Side-chain replacements in a minibinder against a ferredoxin-type protein

The starting design is a 93-residue minibinder that sits with its second and third helices against the target, a 2Fe-2S ferredoxin-type domain-containing protein from Bacteriovoracles-order bacteria. However plausible, all structures and binding effects described here are computed predictions, not measurements.

Target sequence: MHRVSLIGNDEQVTEFTIEEGQTIFDAIQDQGLTLPHGCLSGSCGSCRIQIIEGSCNLQKPGIIEENTIEAIAPEHTEVAEGNIRLACRAKVTGDIKISILK

Starting binder sequence: NLREAFLRMFPGKEDDLRAQFLIRIFTKAGGDERLLRENAEFAIRVVREEPESERERREFARELLVFGDYVFRENGLGKVFEKYRRRILLFLQ

This is the structural model for those sequences.
Amino acid sequence: MHRVSLIGNDEQVTEFTIEEGQTIFDAIQDQGLTLPHGCLSGSCGSCRIQIIEGSCNLQKPGIIEENTIEAIAPEHTEVAEGNIRLACRAKVTGDIKISILK
Amino acid sequence: NLREAFLRMFPGKEDDLRAQFLIRIFTKAGGDERLLRENAEFAIRVVREEPESERERREFARELLVFGDYVFRENGLGKVFEKYRRRILLFLQ
């Protein structure tokens, strides 16, 4: 069990728990959260997140996730590539703080 | 284009990361035989290593089989794809 802190658009913080085998996307959905546009649309790379704190507390991305991150990183030059993850693939090994990328 | 072809073969996969991956790597090859071969080898490795279940692996292997065959044939390389087809079929047994 680990804690996720999700930072919203207006700096609202939502905190919830996640299990190690659970993706961040599934944990967010379990909260019944209404997210800003993009995350619920299912578009290419739509579940993009920034790891604000706890980047070492995530399982390594698989090959498909890494390939996708490399493809979308130029769209998010303000975020280090190592801090971009896909919520539908990302699983945690410790507490994290995240925000949704657009 | 290759995205439209893929989605005709596998409807409803617009947002599937495996679909996006396959479309991306073969589109980048641009019809270059060496790159197509390298990407077929890469995709086979991903089918072997990435899926967490045999059901997922077989589903991915089928996508690679059908789409890869189409891409290679569209570039006049259908016979080149035969050896990759045999390897991919091993995942479907």

Binder residues F21, F42, V46 and F60 gather around the target's I63 and I64, a hydrophobic patch on a helix. The binder's L17 rests against target L86, C88 and R89, and its R24 hydrogen-bonds to target N67. Binder E50 and E52 form salt bridges with target R89 and K91, respectively.

Each candidate makes replacements in the parent sequence, meaning the best binder so far, and is compared with it.

How would Q20R change the binder's engagement with the target?

Result: It greatly weakens predicted engagement. Q20, on the binder's second helix, only grazes target G45, and with arginine there no reliable pose emerges. A long, charged side chain may be hard to accommodate beside this target loop.

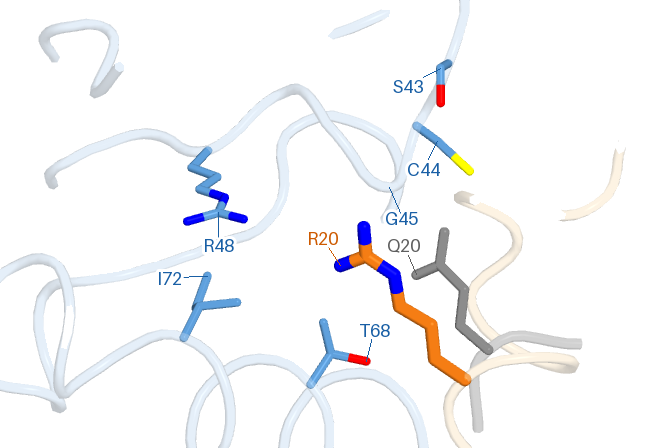
Q20R near target S43, C44 and G45, with the old side chain in gray, the new one in orange and target residues in blue. Each close-up shows one of several predicted models, with close polar atoms joined by dashes; some don't hold up in repeat predictions, and the text doesn't count them.

Does I25V together with E52D confer improved recognition of the target?

Result: No, predicted recognition worsens sharply. Binder I25, on the second helix, has no lasting target contact, while loop residue E52 pairs with target K91. The candidate cannot be placed with confidence, and neither shortened side chain can be singled out as the cause.

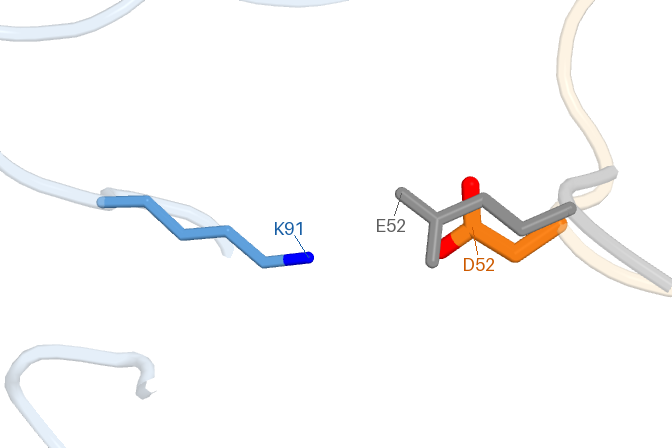
E52D beside target K91, with the candidate laid onto the parent sequence's pose.

Does E50F compromise binding relative to the parent sequence?

Result: Yes, modelled binding suffers severely. From the binder's third helix, E50 touches target G62 and I64, hydrogen-bonds to the I63 backbone and pairs with R89. Phenylalanine can supply neither polar interaction, which may explain why no dependable pose is found.

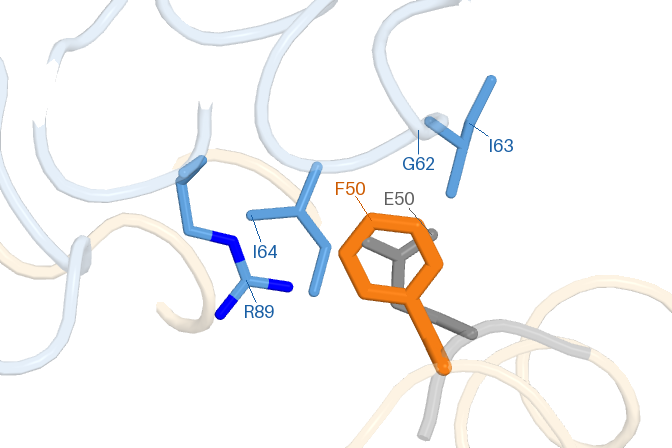
E50F with target G62, I63, I64 and R89.

Does E52W undermine what the parent sequence already does well against the target?

Result: No, it is predicted to keep pace, and the parent sequence stays. Tryptophan trades the salt bridge to target K91 for packing against I64. Binder E50 loses its bridge to target R89 but gains a hydrogen bond to the backbone of I64, which binder L17 now touches too. The gains plausibly offset the losses.

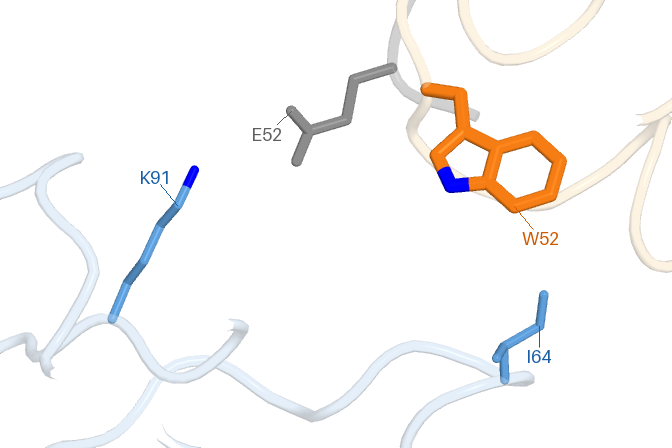
E52W with target I64 and K91.

Is the F21V candidate predicted to strengthen or weaken binding to the target?

Result: It is predicted to weaken it greatly. F21, on the binder's second helix, lies against target I64 and N67. Valine is also hydrophobic but probably too short to cover that surface, and the binder's placement becomes uncertain.

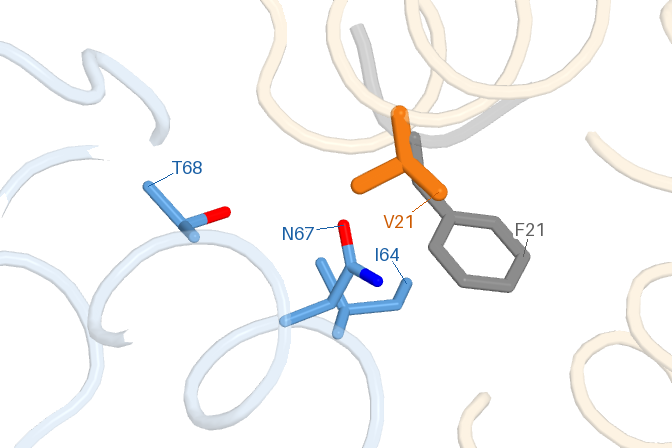
F21V with target I64, N67 and T68.

Which better describes the Q20G candidate: a stronger binder than the parent sequence, or a weaker one?

Result: A stronger binder in the prediction, so Q20G is carried forward. The slight contact with target G45 disappears, while binder L17 gains contact with target I64. Removing the polar side chain may let the second helix settle more favorably.

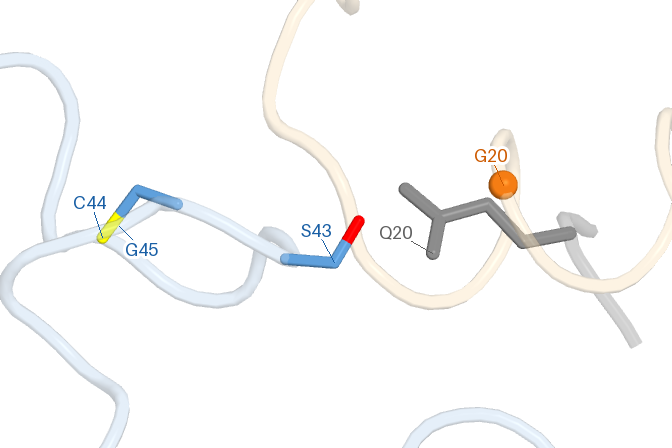
Q20G with target S43, C44 and G45.

How would E50M change the binder's engagement with the target?

Result: Computed engagement is much weaker. In this parent sequence, E50 lies against target I64 and pairs with R89. Methionine has similar reach but no charge, and it yields no trustworthy pose, suggesting that packing alone is insufficient here.

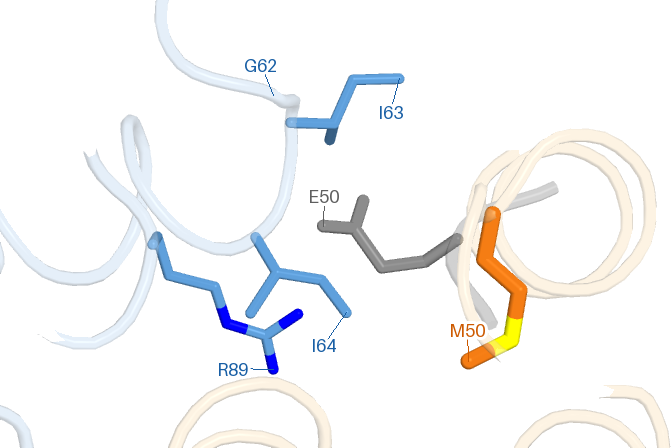
E50M with target G62, I63, I64 and R89.

Does F21S together with E49D confer improved recognition of the target?

Result: No, recognition is expected to be far worse, with no convincing pose. Small, polar serine replaces the ring that covers target I64 and N67, whereas E49, on the binder's third helix, has no stable contact to lose. F21V makes the missing ring the likelier cause, though E49D is not tested alone.

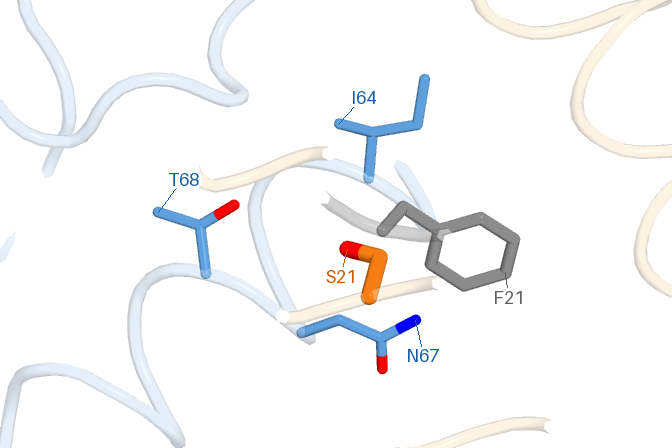
F21S with target I64, N67 and T68.

Does V46A together with E50D compromise binding relative to the parent sequence?

Result: No, it is a large predicted improvement, and both replacements join Q20G in the parent sequence. On the third helix, A46 keeps valine's contact with target I63 but gives up I64. Binder D50 retains the I64 packing and R89 salt bridge, and adds hydrogen bonds to the target backbone at I63 and I64. Binder R45 and E49 now also reach target I63.

Backbone NH groups at the start of a helix often welcome a carboxylate, and the shorter side chains may allow a closer approach. The credit belongs to the pair.

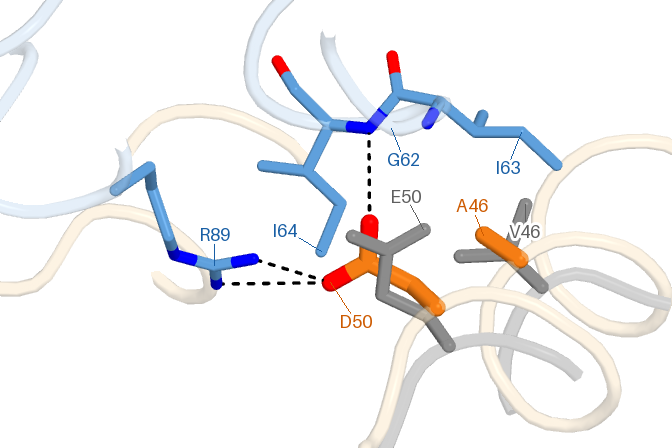
V46A and E50D with target G62, I63, I64 and R89.

Does G20M undermine what the parent sequence already does well against the target?

Result: No, predicted binding holds about level, and glycine stays. Methionine brushes target C44, where glycine makes no steady contact, and binder D50 loses its hydrogen bond to target I63. Size alone therefore seems not to explain the results with glutamine and arginine; polarity may matter more.

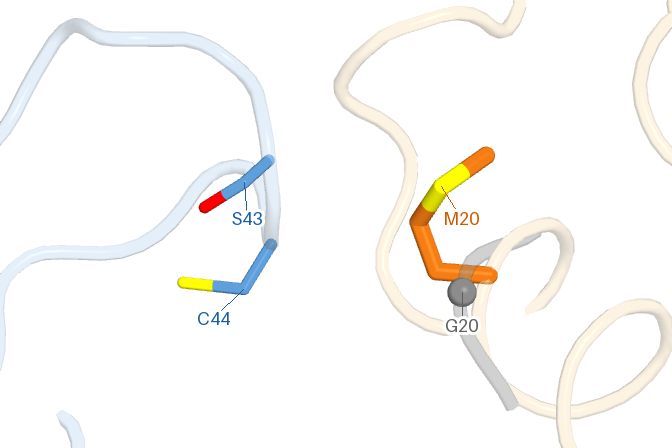
G20M with target S43 and C44.

Is the L17F candidate predicted to strengthen or weaken binding to the target?

Result: It is predicted to weaken it. L17, on the binder's second helix, nestles among target C44, I64, T68, L86 and R89. Phenylalanine adds C39 and C88 and loses T68, and the pose moves. Despite some new packing elsewhere, binder F21 leaves target N67, binder D50 loses its bond to target I63, and binder R18 approaches the likewise positive target R89. The ring seems to fit only by disturbing its neighbors.

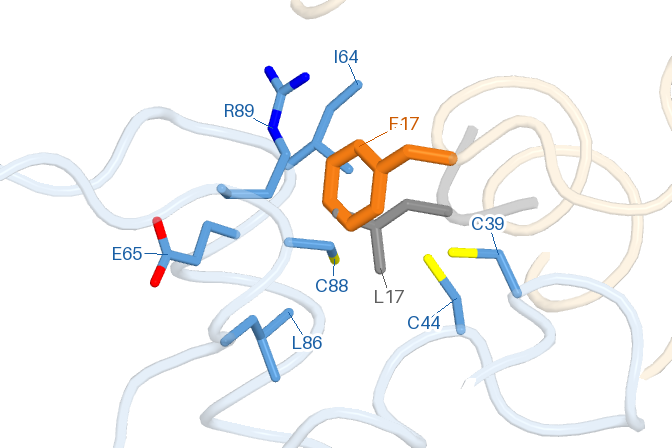
L17F with target C39, C44, I64, L86, C88 and R89.

Which better describes the candidate with L17M and D50T: a stronger binder than the parent sequence, or a weaker one?

Result: A far weaker one by prediction, with no reliable placement. Methionine keeps binder position 17 hydrophobic, but threonine cannot reproduce D50's salt bridge to target R89. Losing the carboxylate is a reasonable explanation, although either replacement could contribute.

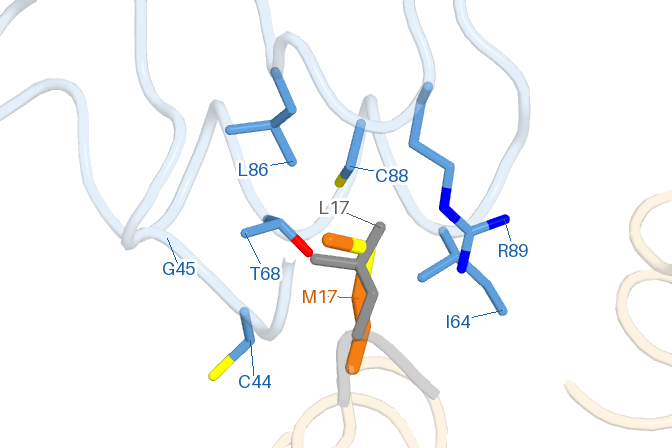
L17M with target C44, I64, T68, L86 and R89.

How would A46Y change the binder's engagement with the target?

Result: It weakens modelled engagement drastically. Binder A46 sits against target I63, and with tyrosine no credible pose appears. There is probably too little room between the helices for a large ring.

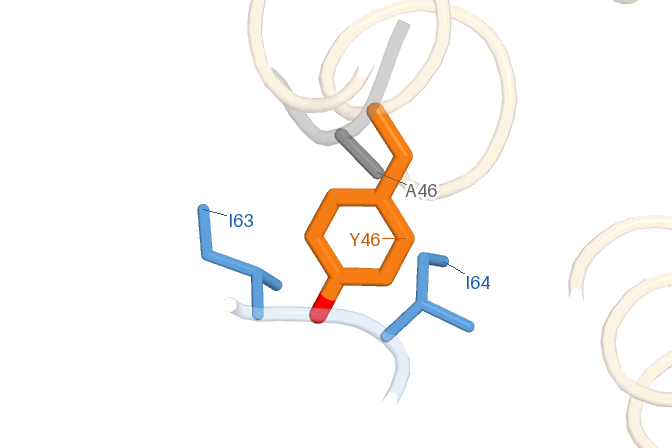
A46Y with target I63 and I64.

Does D50F confer improved recognition of the target?

Result: No, predicted recognition is much poorer. Phenylalanine still touches target I64 but forfeits the backbone hydrogen bonds and the R89 salt bridge. Binder E52 switches from target K91 to R89, apparently without making up the loss.

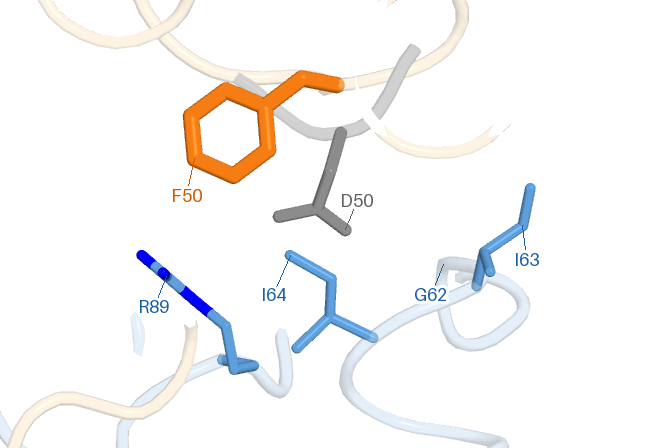
D50F with target G62, I63, I64 and R89.

Does E14V together with L17V compromise binding relative to the parent sequence?

Result: No, computed binding roughly matches it, and neither replacement is kept. Binder loop position 14 has no persistent target contact either way, and V17 keeps leucine's contacts except target T68. In a shifted pose, binder R3 hydrogen-bonds to the target's L40 backbone, binder D15 pairs with target R89, and binder R18 meets target I64. These additions may compensate for the smaller side chain.

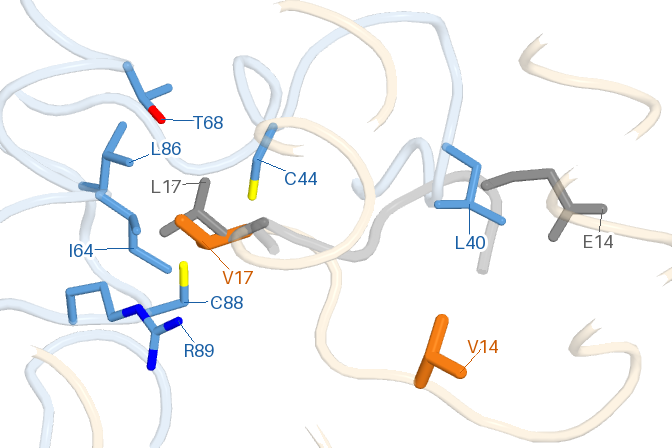
E14V and L17V with target L40, C44, I64, T68, L86 and R89.

Does R24M undermine what the parent sequence already does well against the target?

Result: Yes, it is predicted to undermine it. R24, on the binder's second helix, hydrogen-bonds to target N67 and T68 and leans on A71. Methionine only skims N67 and A71, so the missing hydrogen bonds probably account for the decline.

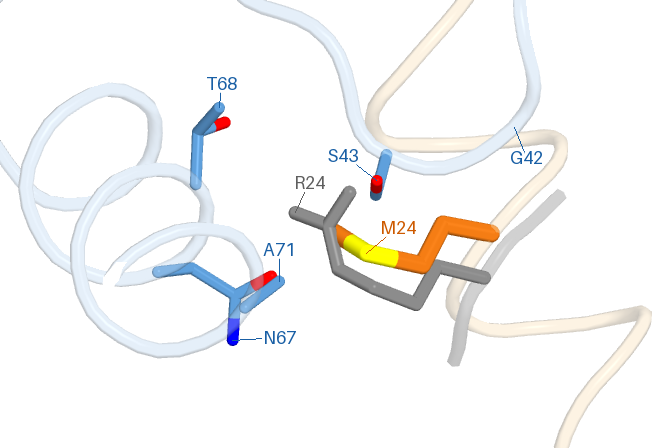
R24M with target N67, T68 and A71.

The best design overall carries Q20G, V46A and E50D. Its interface is modelled with confidence, and its predicted binding is far better than the starting design's.

Final binder sequence: NLREAFLRMFPGKEDDLRAGFLIRIFTKAGGDERLLRENAEFAIRAVREDPESERERREFARELLVFGDYVFRENGLGKVFEKYRRRILLFLQ

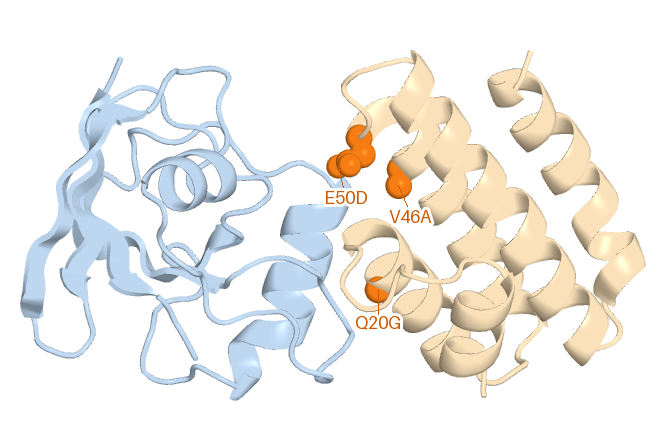
The whole final complex, with the target in pale blue, the binder in pale orange and the side chains that differ from the start as orange spheres.

For this target, the predictions favor a binder that surrounds target I63 and I64 with hydrophobic groups, here binder F21, F42 and F60, while satisfying the polar groups nearby. Binder position 50 favors a carboxylate facing the target backbone and R89, best as aspartate combined with alanine at 46. Position 21 favors a large aromatic side chain, 17 a moderate aliphatic one such as leucine, and 24 a hydrogen-bond donor such as arginine for target N67 and T68. Position 20 accepts glycine or methionine, and 52 glutamate or tryptophan. The predictions argue against arginine at binder position 20, small residues at 21, bulky rings at 17 or 46, and uncharged residues at 50.